The site on the target, a NADAR domain-containing protein, posed a mixed chemical problem: aliphatic and aromatic side chains lay among acidic and basic ones. A binder had to shield the nonpolar surface from water without burying charges unpaired. All structures and binding outcomes described here were computed, and none was tested by experiment.

Target sequence: MVDEIDRFDGKYLFLSNFYICDVEYDGILYPHTEAAFHAQKVFDDETKMKFTNVTPKQSKRLGRKVKLREDWNEVKDNIMYEVCKAKFEQNPDIRKLLLETGDATLIEGNTWNDQYWGVCRGKGRNQLGKTLMRIREELRE

Starting nanobody sequence: QVQLVESGGALVQPGGSLRLSCAASGFDEEYGTFRWYRQAPGKEREWVAGMILLVGLISYEDSVKGRFTISRDDARNTVYLQMNSLKPEDTAVYYCNVSFFGRYWGQGTQVTVSS

Predicted starting complex, target first:
């Protein structure tokens, strides 16, 4: 049993928001949690629908172009939690894999200097990893 | 486009074995997750086994673990479900499923386990 998972790639790719899997959130089916997350930067379903057939990189770029809801910084952590929980609730195969990580510390290590959601060169808040560990604990019940 | 075709369903006796096949195409294997589901009459469709195709990482529902084995041939066009020690409660229509910019299902193949 490993103590730490510090990259969400290879056999741990299923932990990444870039992992391609169906996530239904608030009545819209997204191809990955990256799209589901960025779509919540707006309120209108028409704009959210633009995220339903895009790659994770395209979702990120589109997310920078939308008119950001004024309360985004207040809600983004809860939205990340909700979309990631939906991912593992709706996809029993990766739900099983998440639980099989045991009590390992989950760290989104990255090379693109994301220090809010992950850790880059030893620095960052690892909010995604914390969110995934919370979800893992909740799904044990 | 994604295409999934199941085959191999049959009537077998309890304790018997059966191998299901799913011919699968039209998605990028680097991102594809292959799954077997089943649905018994009057019940909701339930997950049985899954494989992350790129890395061959496999998971099973607890009631089939040790009895069922998911695998893939060298050509990577076909995924199998080997079912051993079959029980009457395994009776169901078995579906293969892929999540790749949508949820895609095959037509299903009937497995019946009875005396």
């Amino acid at each position: 049993m490993v103590d730490e998972i510090d990259r969400f790639d290879g056999k741990y790719l299923f932990l990444s928001n870039f992992y391609i899997c169906d996530v239904e959130y608030d009545g819209i089916l997204y191809p990955h949690t990256e799209a589901a997350f960025h779509a919540q930067k707006v309120f209108d379903d028409e704009t959210k629908m633009k995220f339903t057939n895009v790659t994770p990189k395209q979702s990120k770029r589109l997310g920078r172009k939308v008119k950001l809801r004024e309360d985004w910084n207040e809600v983004k952590d809860n939205i990340m939690y909700e979309v990631c929980k939906a991912k593992f609730e709706q996809n029993p195969d990766i739900r099983k894999l998440l639980l099989e990580t045991g009590d390992a510390t989950l760290i989104e290590g990255n090379t693109w200097n994301d220090q809010y959601w992950g850790v880059c060169r030893g620095k960052g808040r690892n909010q995604l990893g914390k969110t995934l560990m919370r979800i893992r604990e909740e799904l044990r019940e | 486009q994604v295409q999934l075709v199941e085959s191999g369903g049959a009537l077998v006796q309890p304790g018997g074995s059966l191998r299901l096949s799913c011919a699968a195409s039209g998605f990028d294997e680097e991102y594809g997750t292959f799954r077997w589901y089943r649905q018994a009459p009057g019940k909701e469709r339930e997950w049985v086994a899954g494989m992350i195709l790129l890395v061959g990482l496999i998971s099973y529902e607890d009631s089939v673990k040790g009895r069922f084995t998911i695998s893939r041939d060298d050509a990577r066009n076909t995924v199998y479900l080997q079912m051993n020690s079959l029980k009457p409660e395994d009776t169901a229509v078995y579906y293969c499923n892929v999540s790749f910019f949508g949820r895609y299902w095959g037509q299903g193949t009937q497995v019946t386990v009875s005396s």

Residues were numbered sequentially along each chain, not by an antibody scheme. In the starting model, binder CDR2 lay against target Gly10, Tyr19 and the helix carrying Asp93, Lys96 and Leu97, while CDR3 met the region around target Asp22. In each round, a script made changes to the incumbent, the best design so far.

## Round 1

T33I+L54Q in the binder was expected to lower affinity for the target. In CDR1, Ile33 replaced a hydrogen bond to target Tyr19 with nonpolar contact to Tyr19 and Cys21. In CDR2, Gln54 reached target Leu13, where leucine had made no steady contact. Binder Ser59 also lost its hold on target Asp93, Lys96 and Leu97, and these losses may have outweighed the gains. The starting design was kept.

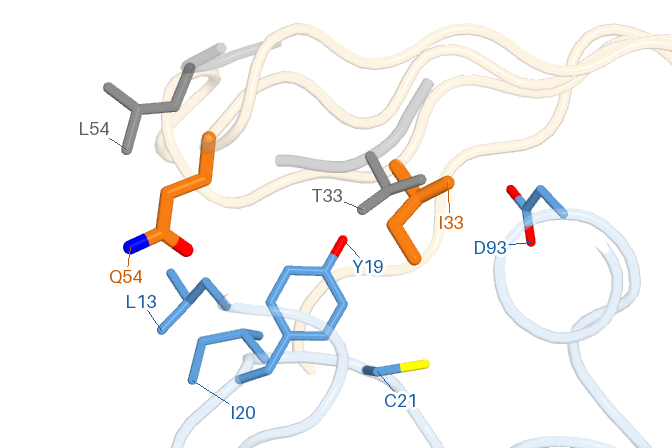
T33I+L54Q near target Leu13, Tyr19 and Cys21, with old side chains in gray, new ones in orange and target residues in blue. Throughout, dashed lines are the polar contacts of just the one model drawn; some don't hold up in repeat predictions, and the text doesn't count them.

## Round 2

In the calculations, I52L+V55L+R103H appeared to boost binding. In CDR2, position 52 shifted from target Tyr19 to Asp93, and the longer Leu55 left target Gly10 for Leu13, Phe14 and Tyr19, a nonpolar patch suited to leucine. In CDR3, His103 only grazed target Asp22, giving up arginine's salt bridge.

Elsewhere, binder Trp47 gained a hydrogen bond to target Asp93 and binder Lys65 a salt bridge to target Glu100, while binder Thr33 lost its bond to Tyr19. No single change could be credited, and all three were carried forward.

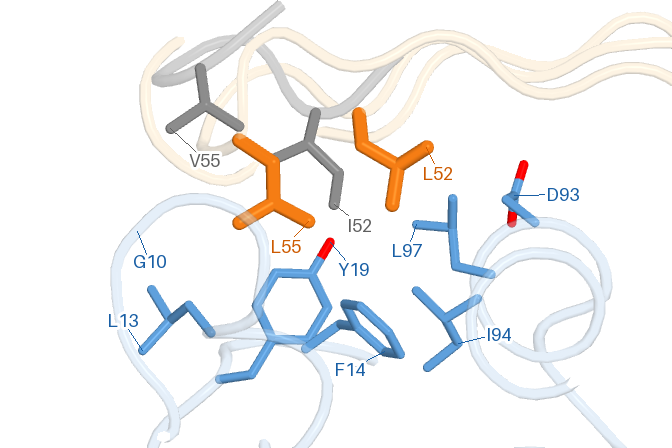
V55L and I52L beside target Leu13, Phe14, Tyr19 and Asp93.

## Round 3

Judged against the incumbent, T33I+G102I conferred greatly diminished predicted binding. Binder Thr33 had only brushed target Tyr19 and Asp93, whereas the backbone of Gly102 in CDR3 had hydrogen-bonded to target Asp22. A branched side chain might have disfavored the conformation needed for that bond, but the variant could not be placed reliably. It was discarded.

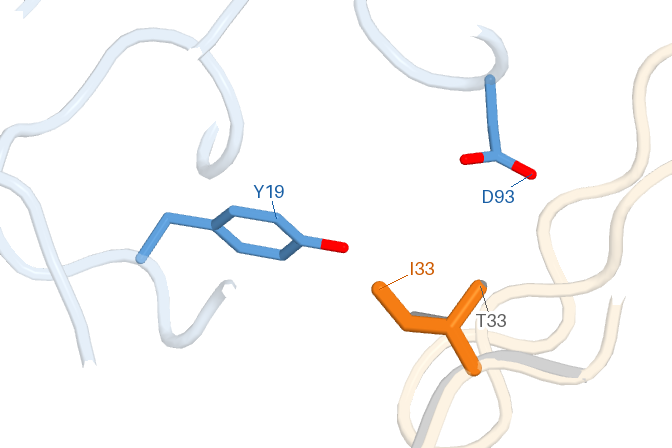
T33I near target Tyr19 and Asp93, superposed on the earlier design's pose.

## Round 4

With L57A+S99D+G102E, predicted binding went down sharply, and no dependable complex emerged. Leu57 in CDR2 had lightly touched target Lys11 and Leu97, while binder Ser99 and Gly102 had both hydrogen-bonded to target Asp22. Putting carboxylates beside that aspartate plausibly replaced attraction with repulsion. The incumbent stood.

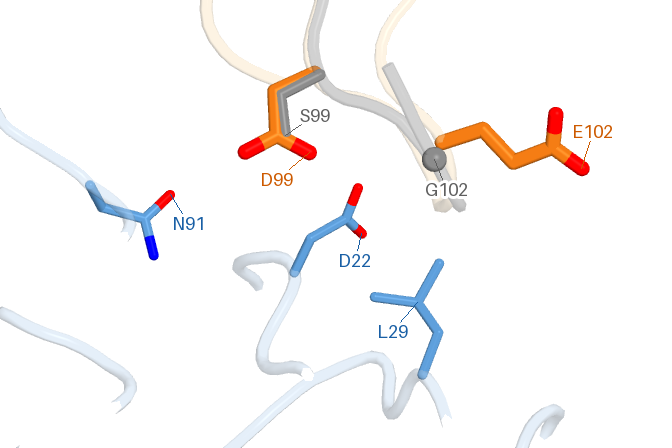
S99D and G102E near target Asp22, Leu29 and Asn91.

## Round 5

Predicted affinity after L52Y+S59Y stood far below that of the incumbent. Both original CDR2 residues had rested against target Asp93, and Ser59 had hydrogen-bonded to its backbone. The tyrosine rings may have been too bulky for this close approach to the helix, although the new pose was too uncertain to show it. Neither change was kept.

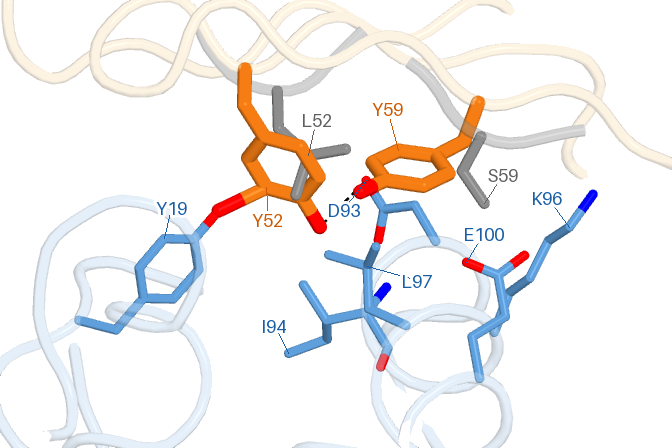
L52Y and S59Y near target Asp93, Lys96 and Leu97.

## Round 6

The G50N+L55F variant, modelled with the target, was seemingly a much weaker binder and had no well-defined pose. Binder Gly50 had sat at the edge of target Asp93, possibly with little room for a side chain. Phenylalanine kept position 55 nonpolar, but its rigid ring may have fitted target Leu13, Phe14 and Tyr19 less well than leucine. The variant was dropped.

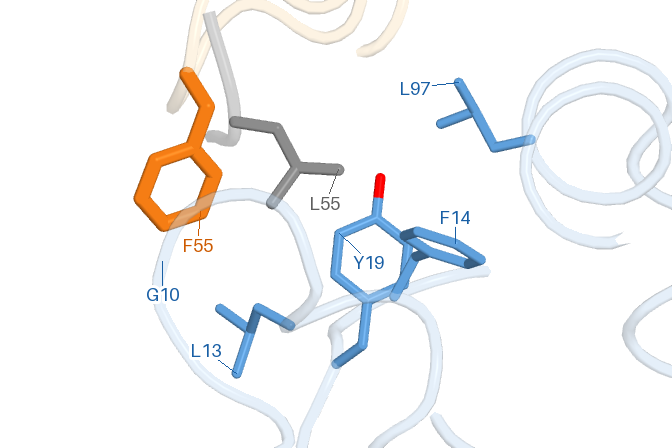
L55F beside target Leu13, Phe14 and Tyr19, overlaid on the earlier design's pose.

## Round 7

R35P+L55V+F100H was expected to lower affinity greatly and gave no trustworthy pose. Arg35 in CDR1 had formed a salt bridge with target Asp93 and a hydrogen bond with Asn91, neither of which proline could supply. That loss seemed the likeliest cause, though binder Leu55 was also shortened and Phe100, marginal to target Asp22, was replaced. The incumbent remained.

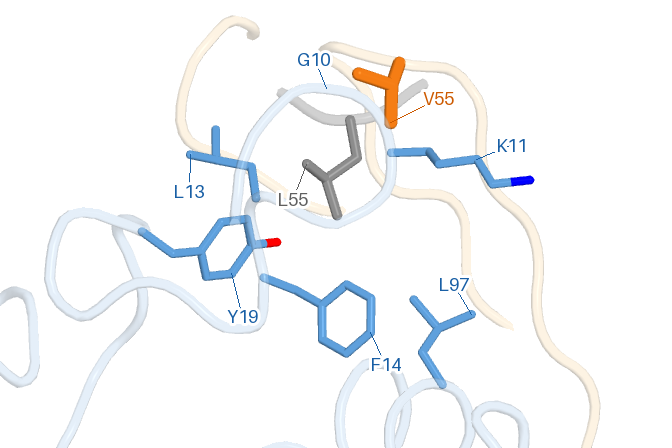
L55V near target Leu13, Phe14 and Tyr19.

## Round 8

In the models, R35Y+S59F appeared to compromise binding severely. Tyrosine lacked the charge with which binder Arg35 had paired with target Asp93, and phenylalanine lacked the hydroxyl that Ser59 could offer its backbone. No reliable complex was obtained, consistent with a need for polar partners around this aspartate. Both changes were rejected.

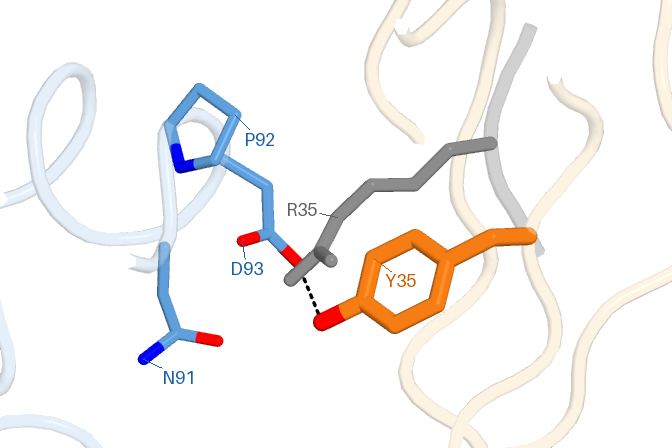
R35Y beside target Asn91, Pro92 and Asp93.

## Round 9

Relative to the incumbent, G50L+L55P+G102T conferred far weaker predicted binding, with the placement unresolved. Side chains were added where binder glycines had approached target Asp93 and Asp22. Proline also constrained CDR2 where Leu55 had covered the target's nonpolar patch. Any of these might have distorted the binding surface, and none was retained.

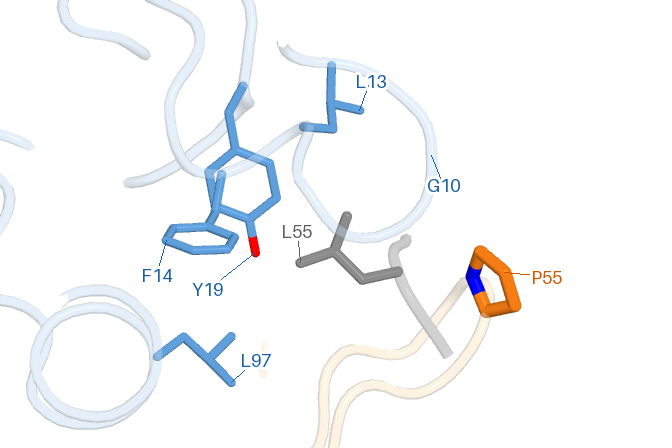
L55P near target Leu13, Phe14 and Tyr19, placed on the earlier design's pose.

## Round 10

Computed binding fell steeply with R35T+L57Y, leaving no credible pose. Threonine was uncharged and probably too short to replace binder Arg35 at target Asn91 and Asp93. Tyrosine added bulk where binder Leu57 had skimmed target Lys11 and Leu97. The incumbent was kept, and every replacement of Arg35 had accompanied a large predicted loss.

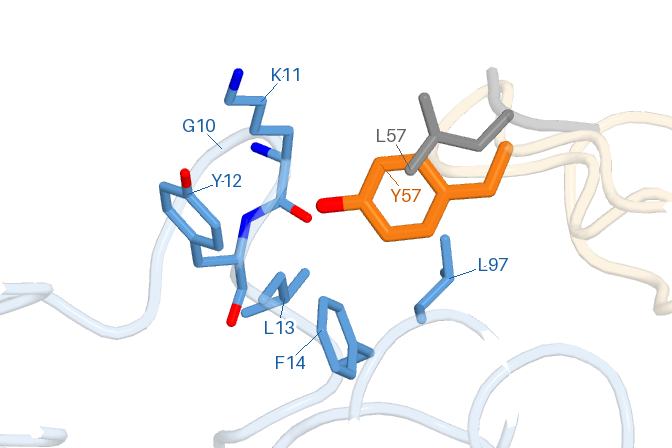
L57Y near target Lys11, Phe14 and Leu97, superposed on the earlier design's pose.

## Round 11

Modelled affinity after L54S+S99K+G102T lay well below the incumbent's, and the pose was uncertain. Serine removed nonpolar surface that binder Leu54 had set against target Leu13 and Tyr19, while the other changes altered hydrogen-bond partners of target Asp22. Lysine offered a complementary charge, so fit may have mattered more than charge here. The variant was set aside.

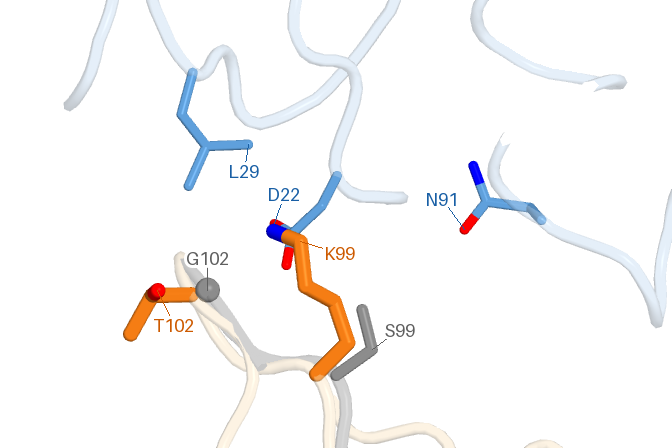
S99K and G102T near target Asp22, Leu29 and Asn91, overlaid on the earlier design's pose.

## Round 12

The modelled L55A+S99D variant was seemingly a far poorer binder and could not be positioned with confidence. Alanine offered little to cover target Leu13, Phe14 and Tyr19, and aspartate again put a negative charge where binder Ser99 had bonded to target Asp22. Either could have been responsible, and the incumbent stayed.

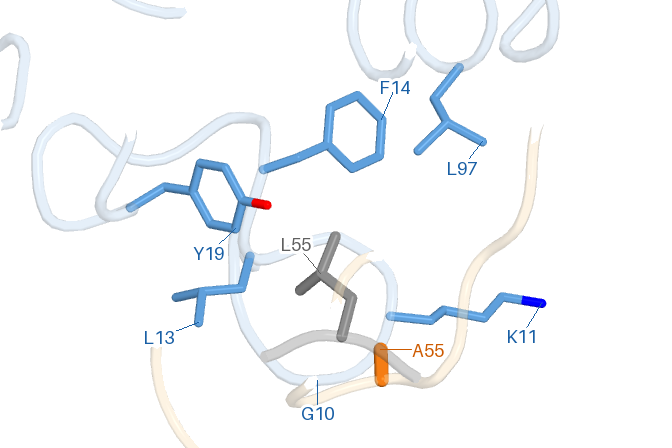
L55A beside target Leu13, Phe14 and Tyr19.

## Round 13

L55W+F101Y was expected to reduce affinity substantially. Binder Trp55 touched target Gly10 instead of Leu13, Phe14 and Tyr19, suggesting that the indole did not fit the patch. In CDR3, Tyr101 kept phenylalanine's backbone bond to target Asp22 and contact with Pro31, and added Ile20. Binder Leu52 gained contact with target Tyr19, but Leu54 lost it, and binder Trp47 lost its bond to target Asp93. The damage thus seemed to center on CDR2, and neither change was adopted.

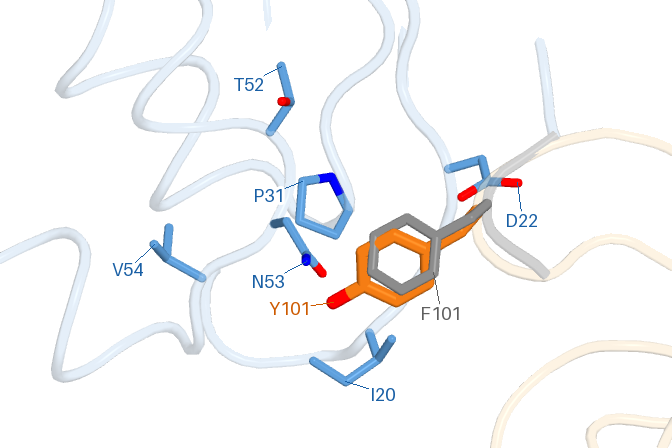
F101Y near target Ile20, Asp22 and Pro31.

## Round 14

By computation, F101L+G102Q appeared to impair binding heavily, with no settled pose. Both binder positions had hydrogen-bonded to target Asp22 through the backbone, and Phe101 had lain against target Pro31. Leucine gave up an aromatic face well suited to proline, and glutamine may have restricted the loop. The incumbent was unchanged.

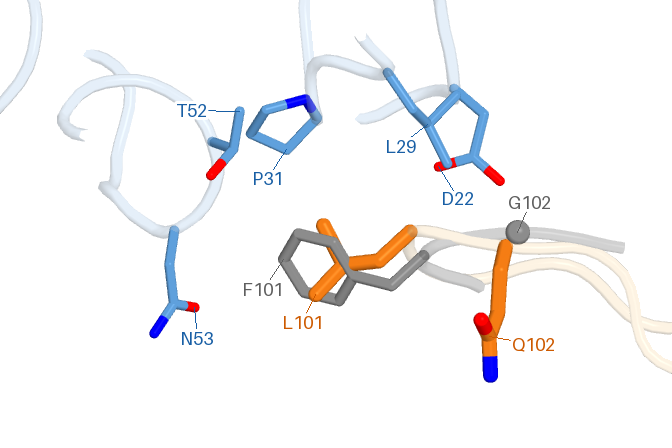
F101L and G102Q near target Asp22, Leu29 and Pro31, placed on the earlier design's pose.

## Round 15

Compared with the incumbent, T33Y+L55V+G102R conferred much weaker predicted binding and no reliable placement. Tyrosine enlarged a binder position at the margin of target Tyr19 and Asp93, and valine shortened the contact with the nonpolar patch. Despite its favorable charge, arginine apparently could not stand in for binder Gly102 at target Asp22. The variant was discarded, like every other lacking this glycine.

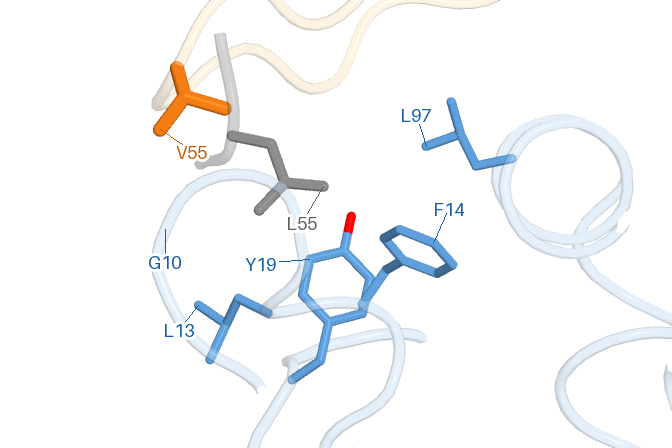
L55V near target Leu13, Phe14 and Tyr19, superposed on the earlier design's pose.

## Round 16

With T33I+L55V, predicted binding went up. Binder Ile33 made nonpolar contact with target Ile94, where threonine had only brushed Tyr19 and Asp93. Val55, the starting residue restored, kept target Leu13 and Tyr19 but released Phe14. Binder Leu57 took up Phe14, and Leu52 added target Tyr19 and Leu97, suggesting better shared coverage of the nonpolar surface.

Both changes were carried forward. Each had appeared in losing variants, so those losses probably reflected the accompanying changes or the surrounding sequence.

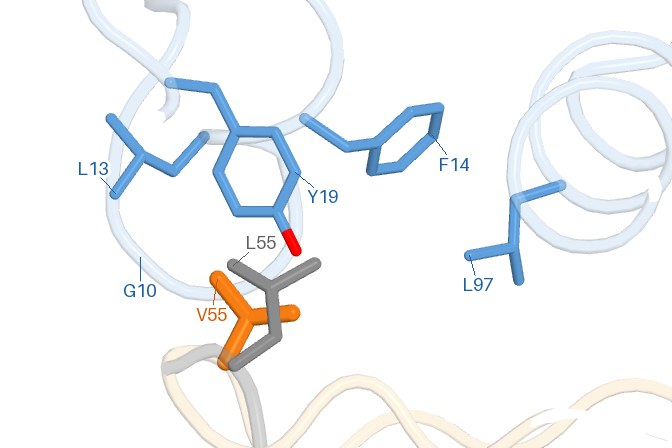
L55V beside target Leu13, Phe14, Tyr19 and Leu97.

## Round 17

Predicted affinity after L52Y+L54I stood far beneath the new incumbent's, and the complex was poorly defined. Binder Leu52 had nestled among target Tyr19, Asp93, Ile94 and Leu97, a space that tyrosine may have overfilled, as in round 5. Isoleucine also altered the shape of binder position 54, which had met Tyr19. Neither change was kept.

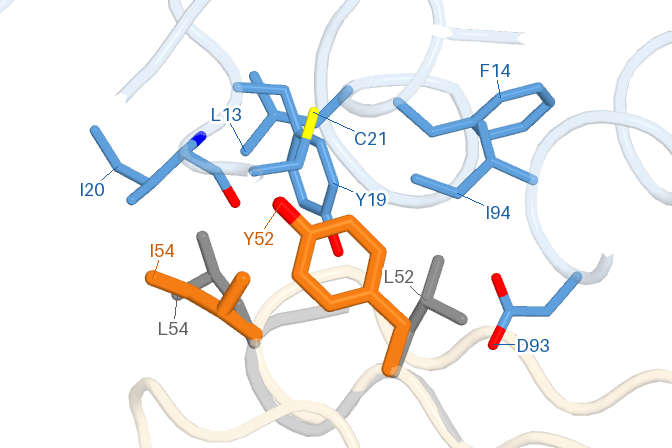
L52Y and L54I near target Tyr19, Asp93 and Ile94.

## Round 18

The F34L+L54Q variant, modelled in complex, was seemingly a stronger binder. Position 34 in CDR1 made no steady target contact before or after, so contacts did not explain any part it played. Binder Leu54 had met only target Tyr19, whereas Gln54 also lay against Leu13 and Ile20 and hydrogen-bonded to the Ile20 backbone. That bond had not appeared in round 1, suggesting that glutamine's value depended on its surroundings. Both changes were retained.

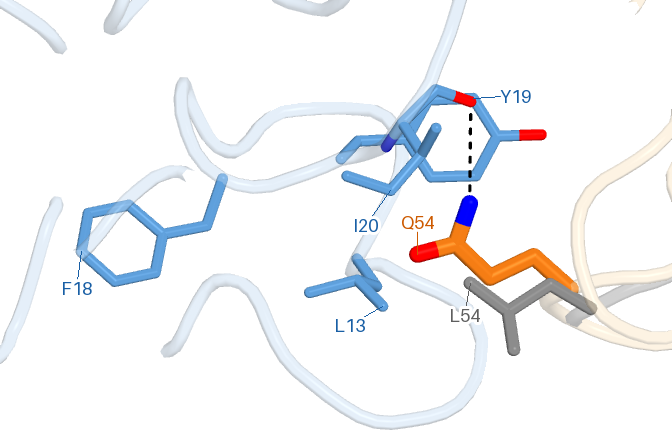
L54Q beside target Leu13, Tyr19 and Ile20.

## The resulting design

The best design overall came from round 18 and differed from the start by T33I+F34L+I52L+L54Q+R103H. Its modelled interface was confident, and its predicted binding was far better than that of the starting nanobody.

Final sequence: QVQLVESGGALVQPGGSLRLSCAASGFDEEYGILRWYRQAPGKEREWVAGMLLQVGLISYEDSVKGRFTISRDDARNTVYLQMNSLKPEDTAVYYCNVSFFGHYWGQGTQVTVSS

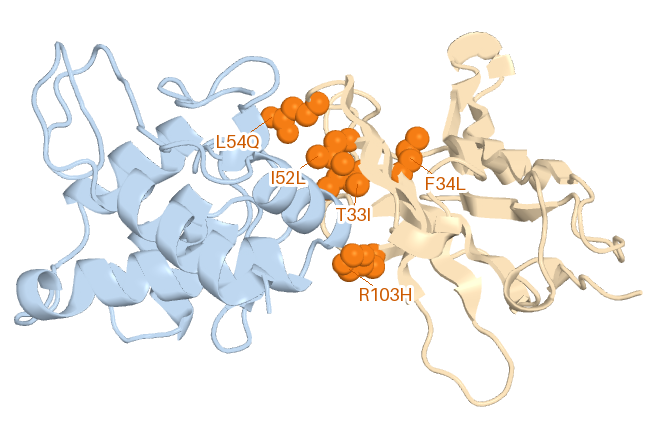
The final complex, with the target in pale blue, the binder in pale orange and side chains that differ from the start as orange spheres.

Because changes always came in groups, preferences at single positions remained inferences. At the target's Asp93 helix, the predictions favored polar partners: binder Arg35 for Asp93 and Asn91, Trp47 for Asp93, and a small Ser59 for its backbone. Framework Asp62 and Lys65 complemented target Lys96 and Glu100. At target Asp22, they favored backbone hydrogen bonds from binder Phe101 and Gly102, with the aromatic ring against target Pro31 and serine kept at binder position 99.

Across target Leu13, Phe14, Tyr19 and Leu97, the predictions favored medium-sized aliphatic residues in CDR2: leucine at 52 and 57, and valine or leucine at 55. Binder Gln54 added a bond to the backbone of target Ile20, whose side chain also met binder Tyr31. The models argued against replacing binder Arg35, adding side chains at Gly50 or Gly102, placing a charge at 99, or putting aromatic rings at 52, 55, 57 or 59.